# Substitutions in an antibody Fv designed against flavodoxin

The target is a bacterial flavodoxin, a small electron-transfer protein. The site consists mostly of loops, where exposed hydrophobic side chains lie beside lysines.

Target sequence: MKIAIRYYSKFGHSAQMAQVIGDVMGVKPESIETPLTEEVDILFVGAGLFLGKVNGGIKDFARSLNPQKVKKVVCFGSSAIVNSPVPQLRSIFEDLGFSVATESFSCHGSMGPIYGGHPNADDLQSLREFVSRNYK

Starting Fv: VH: QVQLQQSAAELARPGASVKMSCKASGYTFAAFIIHWIKQRPGQGLEWIGYIDLEDGDKEYNQKFRDKTTLTADKSSSTAYMQLSSLTSEDSAVYYCARLPHEYDYESYWGQGTLVTVSA VL: QAVVTQESALTTSPGETVTLTCRSSTGAVTAGNYPNWVQEKPDHLFTGLIGGTSIRIPGVPARFSGSLIGDKAALTITGAQTEDEAIYFCALVYNGNLVFGGGTKLTVL

Predicted starting complex, target first:
Amino acid sequence: MKIAIRYYSKFGHSAQMAQVIGDVMGVKPESIETPLTEEVDILFVGAGLFLGKVNGGIKDFARSLNPQKVKKVVCFGSSAIVNSPVPQLRSIFEDLGFSVATESFSCHGSMGPIYGGHPNADDLQSLREFVSRNYK
Amino acid sequence: QVQLQQSAAELARPGASVKMSCKASGYTFAAFIIHWIKQRPGQGLEWIGYIDLEDGDKEYNQKFRDKTTLTADKSSSTAYMQLSSLTSEDSAVYYCARLPHEYDYESYWGQGTLVTVSA
Amino acid sequence: QAVVTQESALTTSPGETVTLTCRSSTGAVTAGNYPNWVQEKPDHLFTGLIGGTSIRIPGVPARFSGSLIGDKAALTITGAQTEDEAIYFCALVYNGNLVFGGGTKLTVL
Repeated sequence: MKIAIRYYSKFGHSAQMAQVIGDVMGVKPESIETPLTEEVDILFVGAGLFLGKVNGGIKDFARSLNPQKVKKVVCFGSSAIVNSPVPQLRSIFEDLGFSVATESFSCHGSMGPIYGGHPNADDLQSLREFVSRNYK
Repeated sequence: QVQLQQSAAELARPGASVKMSCKASGYTFAAFIIHWIKQRPGQGLEWIGYIDLEDGDKEYNQKFRDKTTLTADKSSSTAYMQLSSLTSEDSAVYYCARLPHEYDYESYWGQGTLVTVSA
Repeated sequence: QAVVTQESALTTSPGETVTLTCRSSTGAVTAGNYPNWVQEKPDHLFTGLIGGTSIRIPGVPARFSGSLIGDKAALTITGAQTEDEAIYFCALVYNGNLVFGGGTKLTVL
């Protein structure tokens, strides 16, 4: 089973989550700046919100892919207080013809003293369990 | 302590371009997001857009997308904003600022750069 | 297009408590709009006061507090001082945009 992990991370939260997925799946996570040209069974894609939006680079990355070469997209991400990034990630990939998994993962990220230390050890353990349960 | 030092006032003719700078110091964060804001007398504040000094990621308020160009020099911790095709509507004070968002609650403002466009 | 509305002017006296509000044209203001407040004093001196609804920026006097009251964001000055005479702006986040209110001129007599 071929796995790829791609993320956009401005503040480190999505990169941290991507690393956990990579540890479980035995795959090196990379930013969306790294092209994906090979055929994969599962693409994990992650981002957070900034000013209420997923970064436009995610859409550019999705446009660079061939949906026929990606069997399933799995979305993950973090948000500080409200709104998961997952609905926007899902919409970007579905609109371009990808098959997006119904299962996804999101948790809070830190905003200074608010949710300080998030994603925390419990959040990351929940992510490990999510990935292990669904894809191992 | 975070400081944002902006370049000196600009006097320009209609149709010209100006480029102003915003030098950041005292940052201890992984990402340096600089916002740009326009203030005309009696018009309040308008958000222009942002640029990330770390990787050059940027977004514009649609109103300003054809008027402004945001760039950055990471090595000098300096953001730039260029205004093109100047008209009297561009006469304003322009601020750079660190503003609150999903990952940060803090707000620090530069002193402003006055742009005056006159024939 | 979202419009953020503030009182145009308010008057208070030294020692009094005054509350400024920040209303959204799209509905109730929530924490997800990341309400923030900035003070403008003469010669374009801007000082951030409150971010993330209620978090006081380091160095801001304790008499300033932020909250959500009803459908609005609010800035409360408890025990106003003469140096608090200024223009106060709020800003709200909307789907990729930051929108400022028109500002409230606070007079302290």

All structures are predicted, and the binding outcomes are computed from them rather than measured. Numbering is sequential along each chain.

In the starting Fv, which is the first working design, the heavy-chain loops cover target Lys10, Phe11 and the Leu49–Gly52 loop. The light chain meets target Leu51, Ile81, Pro113 and Ile114.

## 1. Heavy-chain 102 and 104, light-chain 97

With lysine in place of heavy-chain Glu102 and glutamine in place of both heavy-chain Asp104 and light-chain Asn97, predicted binding is compromised. Glu102 hydrogen-bonds to the backbone of target Leu51 and Gly52; lysine, which cannot accept hydrogen bonds, loses both. This probably outweighs the new contact of Gln104 with target Phe11.

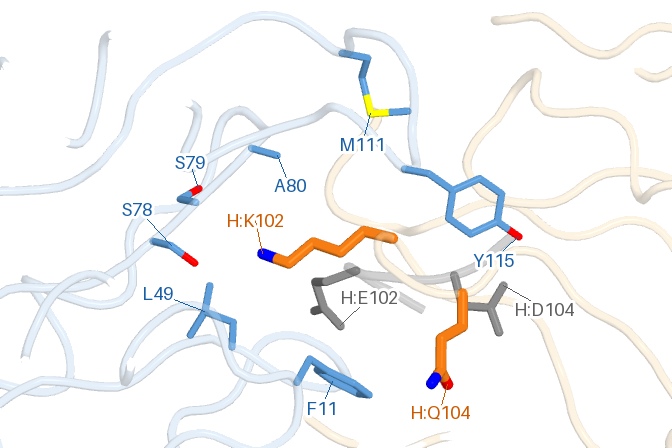
Heavy-chain Lys102 and Gln104 near target Phe11, Leu49 and Ala80, with old side chains gray, new ones orange and target residues blue. Throughout, dashed lines are the polar contacts of just the one model drawn; only those that persist from model to model count as bonds in the text.

## 2. Heavy-chain 57 and 102

For the mutant with threonine in place of heavy-chain Asp57 and glutamine in place of heavy-chain Glu102, computed binding strength shrinks sharply. Thr57 reduces a salt bridge with target Lys10 to a hydrogen bond and loses the bonds to target Tyr8 and Asn55. Gln102 bonds to the target backbone at Leu49 instead of Leu51 and Gly52, suggesting that the original grip needs a carboxylate.

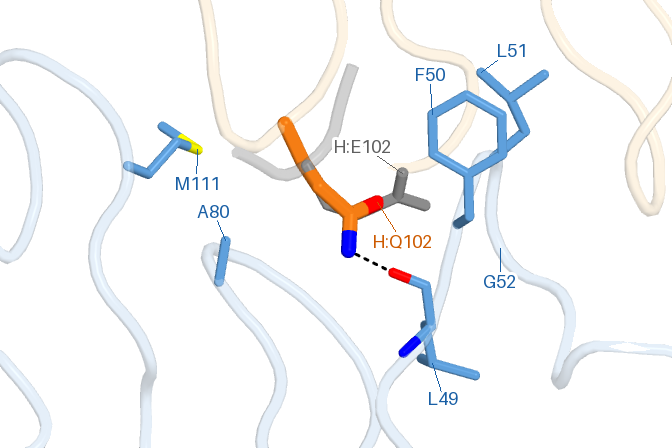
Heavy-chain Gln102 with target Leu49, Leu51, Gly52 and Ala80.

## 3. Heavy-chain 52, light-chain 96

Should glutamate be adopted in place of heavy-chain Asp52 and asparagine in place of light-chain Gly96, the target is expected to be held more weakly. Glu52 keeps its charge but loses the salt bridge to target Lys10, so length appears to matter. Asn96 retains the backbone hydrogen bond with target Leu51 and adds contact with target Lys53.

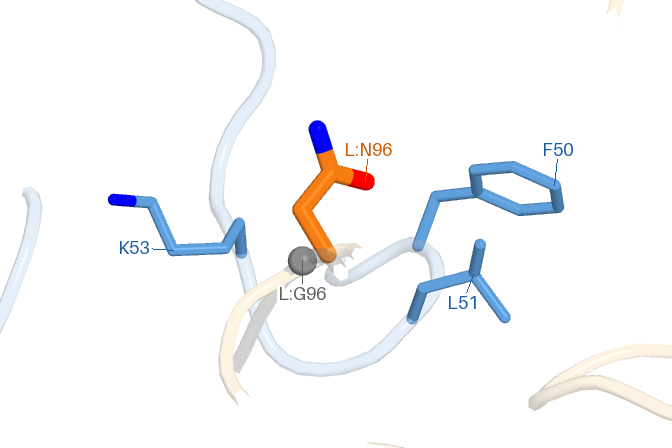
Light-chain Asn96 with target Phe50, Leu51 and Lys53.

## 4. Heavy-chain 50 and 57

With proline in place of heavy-chain Tyr50 and glutamine in place of heavy-chain Asp57, predicted binding is essentially untouched. Pro50 keeps contact with target Phe50 but not Leu51, and Gln57 bonds to target Tyr8 but no longer Lys10 or Asn55. A new salt bridge from heavy-chain Asp55 to that lysine may compensate. Neither substitution is retained.

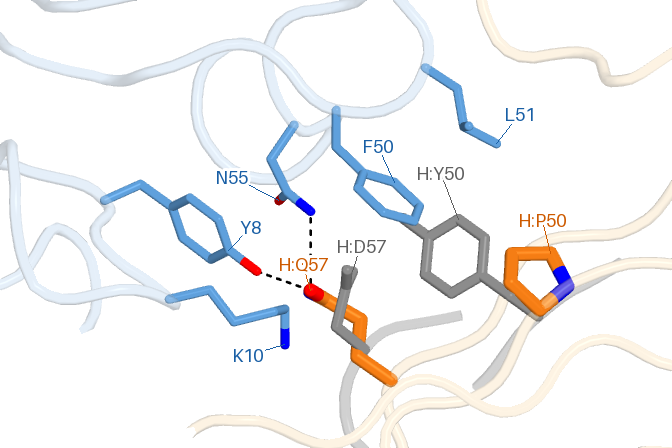
Heavy-chain Pro50 and Gln57 with target Tyr8, Lys10 and Phe50.

## 5. Light-chain 93 and 98

For the mutant with alanine in place of light-chain Val93 and tyrosine in place of light-chain Leu98, modelled binding strength grows. Leu98 makes no lasting contact, whereas the longer tyrosine reaches target Leu51. Ala93 still touches that leucine and light-chain Tyr34 joins in, so fuller burial of its hydrophobic side chain is a likely cause. Both substitutions enter the working design.

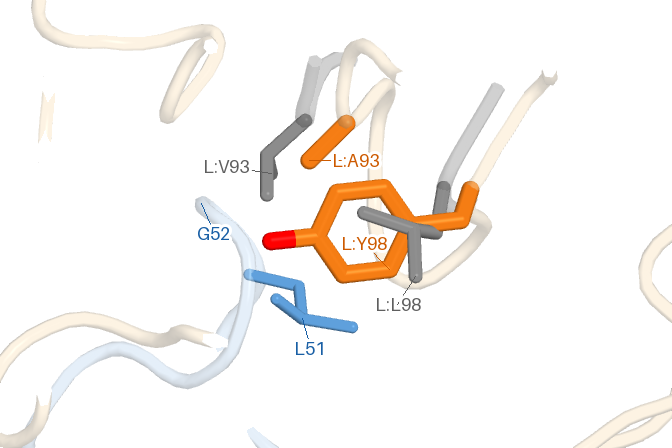
Light-chain Ala93 and Tyr98 with target Leu51 and Gly52.

## 6. Light-chain 34 and 96

Should isoleucine be adopted in place of light-chain Tyr34 and tyrosine in place of light-chain Gly96, a weaker hold is predicted. Ile34 gives up contact with target Leu51. Tyr96 adds hydrogen bonds to the backbone of target Val54 and Gly56, but these bring no net benefit.

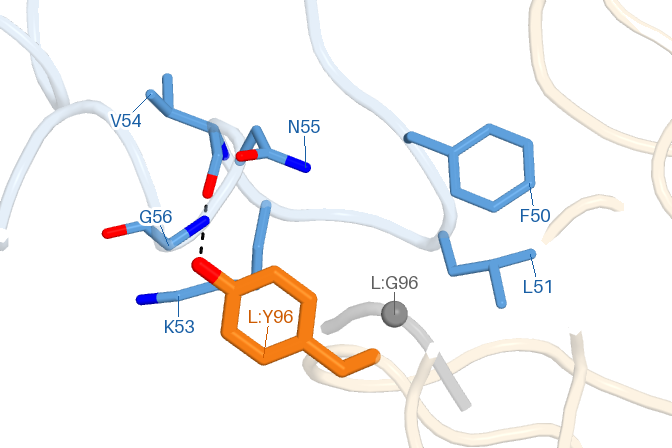
Light-chain Tyr96 with target Leu51, Lys53, Val54 and Gly56.

## 7. Light-chain 34 and 96

With phenylalanine in place of light-chain Tyr34 and serine in place of light-chain Gly96, binding is expected to suffer. Phe34 touches target Leu51, Val82 and Met111, and Ser96 keeps the backbone bond. The cost may lie elsewhere, as light-chain Ala93 leaves target Leu51 and the heavy chain loses contacts with target Phe11 and Ala80.

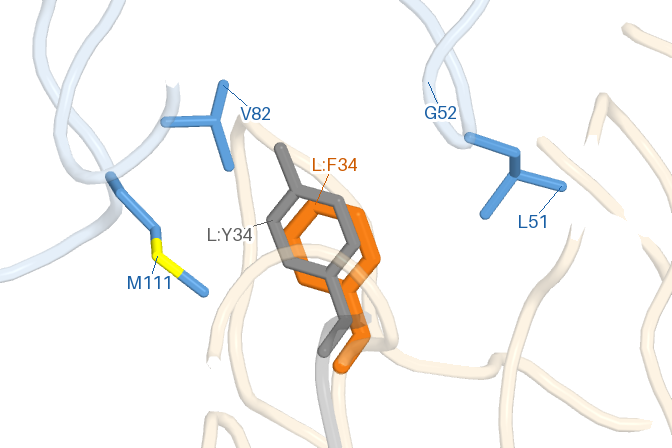
Light-chain Phe34 with target Leu51, Val82 and Met111.

## 8. Heavy-chain 52 and 55

For the mutant with isoleucine in place of heavy-chain Asp52 and glutamate in place of heavy-chain Asp55, computed binding strength falls steeply. Ile52 sets a hydrocarbon against target Lys10 where a salt bridge stood. Glu55 forms its own bridge to that lysine, apparently an inadequate replacement.

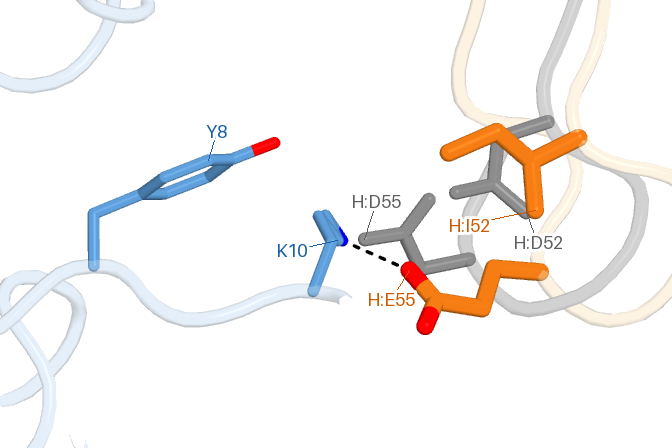
Heavy-chain Ile52 and Glu55 with target Tyr8 and Lys10.

## 9. Heavy-chain 50 and 55

Should lysine be adopted in place of heavy-chain Tyr50 and glutamate in place of heavy-chain Asp55, the predicted hold is far weaker. Lys50 loses target Leu51, and Glu55 only grazes target Tyr8 and Lys10. The proline mutant tolerates the same lost contact, so the cause may instead be a charge beside target Phe50, or Glu55 itself.

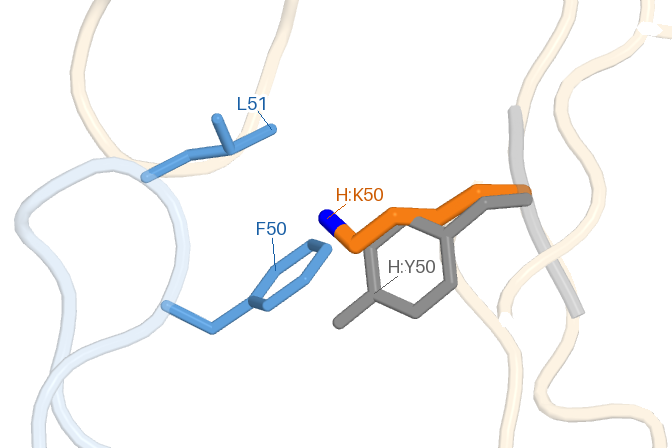
Heavy-chain Lys50 with target Phe50 and Leu51.

## 10. Heavy-chain 100 and 103

With methionine in place of heavy-chain Pro100 and tryptophan in place of heavy-chain Tyr103, modelled binding is compromised. Met100 reaches target Met111, and Trp103 extends the tyrosine's footprint to target Leu49, Ser78 and Gly109. These gains do not explain the decline; removing proline may loosen the loop.

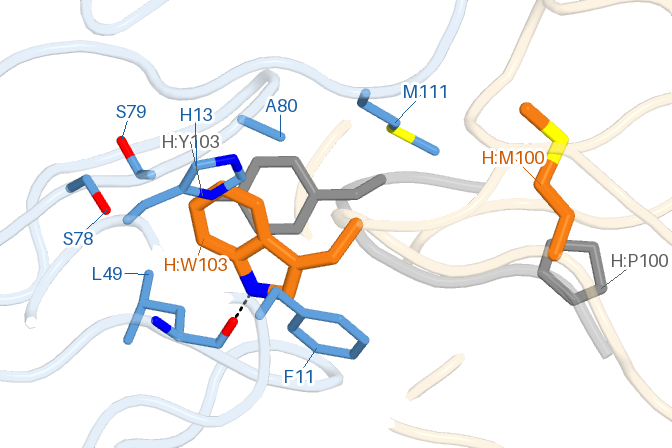
Heavy-chain Met100 and Trp103 with target Phe11, His13, Leu49 and Met111.

## 11. Heavy-chain 31 and 105, light-chain 55

For the mutant with proline in place of heavy-chain Ala31, phenylalanine in place of heavy-chain Tyr105 and asparagine in place of light-chain Ile55, predicted binding strength grows. Pro31 rests against target Lys10 as well as Phe11, while Phe105 loses target Gly112 and Asn55 only brushes target Pro113. The rigid proline ring plausibly helps, though its effect is not isolated. All three join the working design.

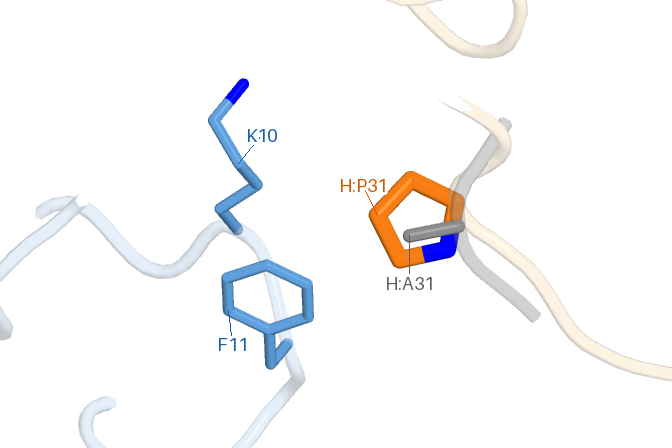
Heavy-chain Pro31 with target Lys10 and Phe11.

## 12. Heavy-chain 29, light-chain 34

Should serine be adopted in place of heavy-chain Phe29 and leucine in place of light-chain Tyr34, the target is expected to be held more tightly. Leu34 keeps contact with target Leu51 but drops Ile81, and neither residue at heavy-chain 29 engages the target. The contacts leave the gain unexplained. Both substitutions are carried forward.

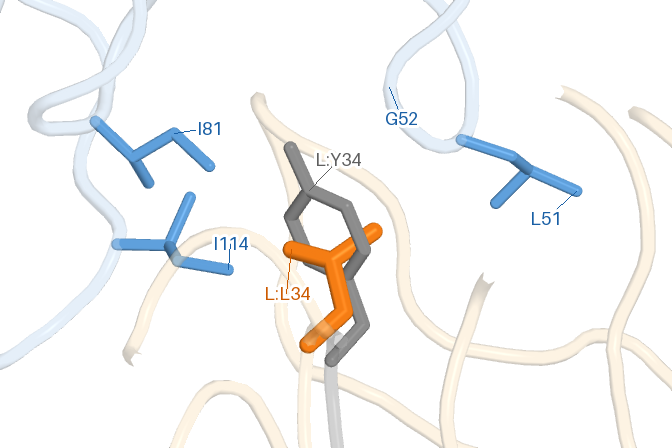
Light-chain Leu34 with target Leu51 and Ile81.

## 13. Heavy-chain 102, light-chain 34

With aspartate in place of both heavy-chain Glu102 and light-chain Leu34, predicted binding is impaired. Asp102 loses the backbone bonds to target Leu51 and Gly52, probably because it is too short. Asp34 largely withdraws from that leucine, a poor partner for a charged group.

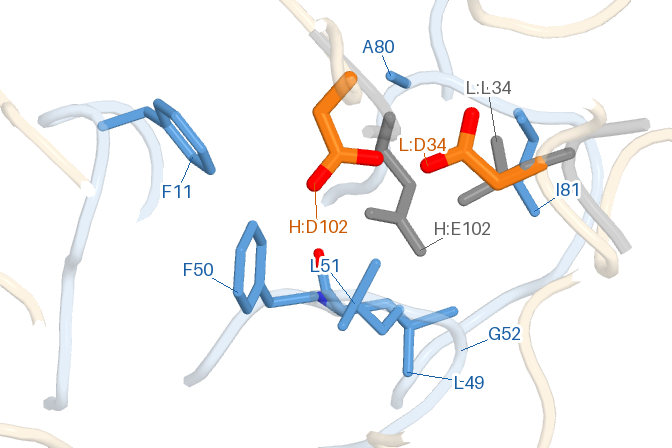
Heavy-chain Asp102 and light-chain Asp34 with target Leu51, Gly52 and Ala80.

## 14. Light-chain 55 and 97

For the mutant with histidine in place of light-chain Asn55 and glutamine in place of light-chain Asn97, computed binding strength persists at about the same level. His55 loses only glancing contacts with target Pro113–Tyr115, and Gln97 skims target Leu51 as asparagine does. Both positions seem peripheral, and the working design is unchanged.

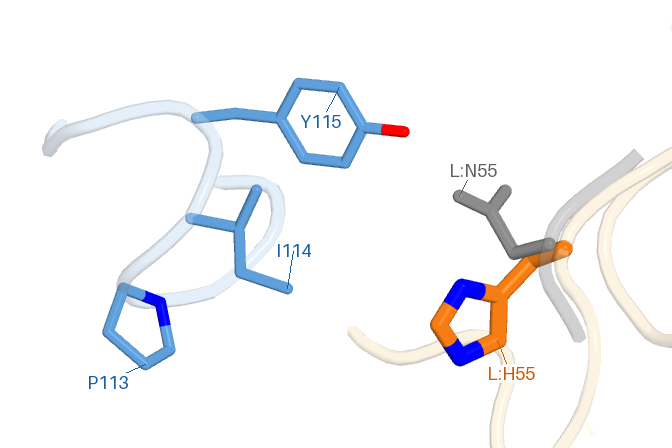
Light-chain His55 with target Pro113, Ile114 and Tyr115.

## 15. Heavy-chain 103, light-chain 32

Should tryptophan be adopted in place of heavy-chain Tyr103 and glutamate in place of light-chain Gly32, the predicted hold is about equally tight. Either aromatic side chain covers target Phe11, His13, Ser79 and Ala80. Glu32 adds bonds to the backbone of target Val82 and Asn83 without evident advantage. Neither substitution is kept.

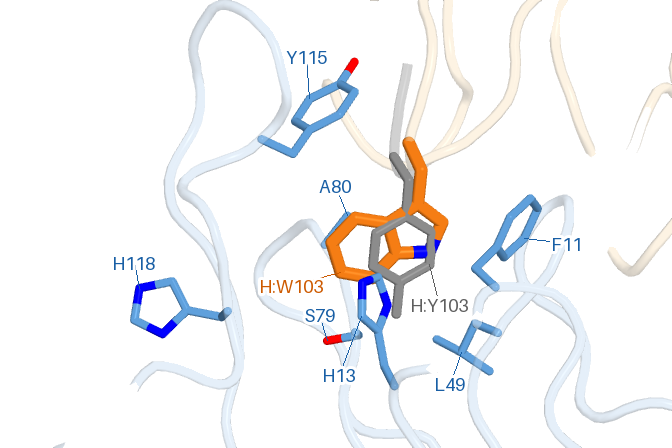
Heavy-chain Trp103 with target Phe11, His13, Ser79 and Ala80.

## 16. Light-chain 96, 97 and 98

With isoleucine in place of light-chain Gly96 and alanine in place of light-chain Asn97 and Tyr98, modelled binding is severely compromised. Ile96 preserves the backbone bond, but target Leu51 loses its packing against light-chain residues 98 and 34, which probably leaves it more exposed. The salt bridge from heavy-chain Glu59 to target Lys53 also disappears.

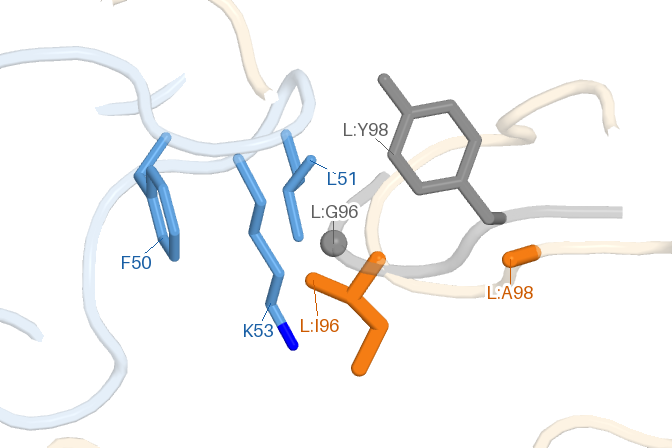
Light-chain Ile96 and Ala98 with target Phe50, Leu51 and Lys53.

## 17. Heavy-chain 31, light-chain 93

For the mutant with lysine in place of heavy-chain Pro31 and glutamine in place of light-chain Ala93, predicted binding strength shrinks. Both keep their contacts, and Lys31 adds a bond to the backbone of target Lys10. Nearby losses may be responsible: heavy-chain Ile33 leaves target Phe11, and heavy-chain Glu102 leaves target Leu49.

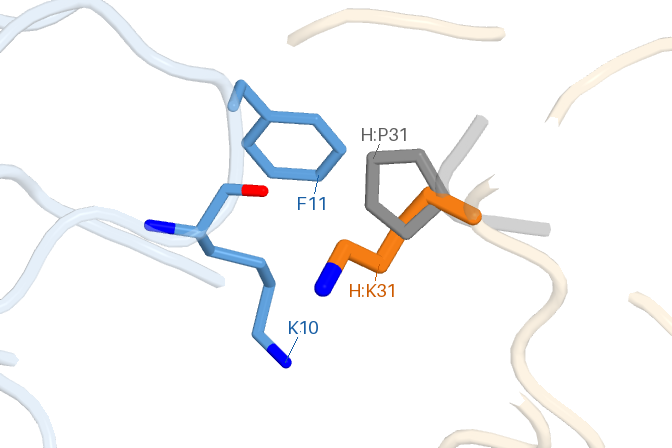
Heavy-chain Lys31 with target Lys10 and Phe11.

## Final design and target preferences

The best design is mutant 12, which has a confidently modelled interface and is predicted to bind far better than the start. It carries heavy-chain Ser29, Pro31 and Phe105 with light-chain Leu34, Asn55, Ala93 and Tyr98.

Final Fv: VH: QVQLQQSAAELARPGASVKMSCKASGYTSAPFIIHWIKQRPGQGLEWIGYIDLEDGDKEYNQKFRDKTTLTADKSSSTAYMQLSSLTSEDSAVYYCARLPHEYDFESYWGQGTLVTVSA VL: QAVVTQESALTTSPGETVTLTCRSSTGAVTAGNLPNWVQEKPDHLFTGLIGGTSNRIPGVPARFSGSLIGDKAALTITGAQTEDEAIYFCALAYNGNYVFGGGTKLTVL

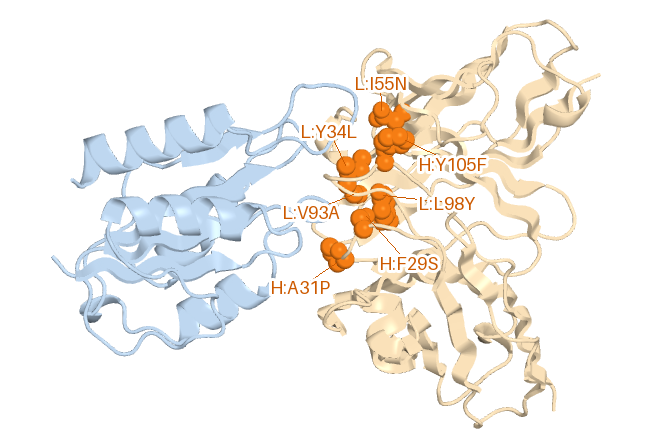
The final complex, with the target pale blue, the binder pale orange and side chains that differ from the start as orange spheres.

The predictions favor an uncharged enclosure for target Leu51, built from light-chain Leu34, a small residue at 93 and an aromatic at 98, with a backbone bond from light-chain Gly96. In the heavy chain, they favor acids of a particular length: glutamate at 102 for the backbone of target Leu51 and Gly52, and aspartate at 52 for target Lys10. Heavy-chain Asp57 supports that lysine but appears more replaceable. Target Phe11 and Phe50 are served by rings and nonpolar side chains, namely heavy-chain Pro31, Ile33, Tyr50, His101 and an aromatic at 103.

Because every mutant combines substitutions, the cautions are inferences. The predictions disfavor changing heavy-chain Asp52 or Glu102, lengthening heavy-chain Asp55, replacing light-chain Gly96, and putting charge at heavy-chain 50 or light-chain 34. They favor preserving the packing around target Phe11 and Leu51 over adding hydrogen bonds at the rim.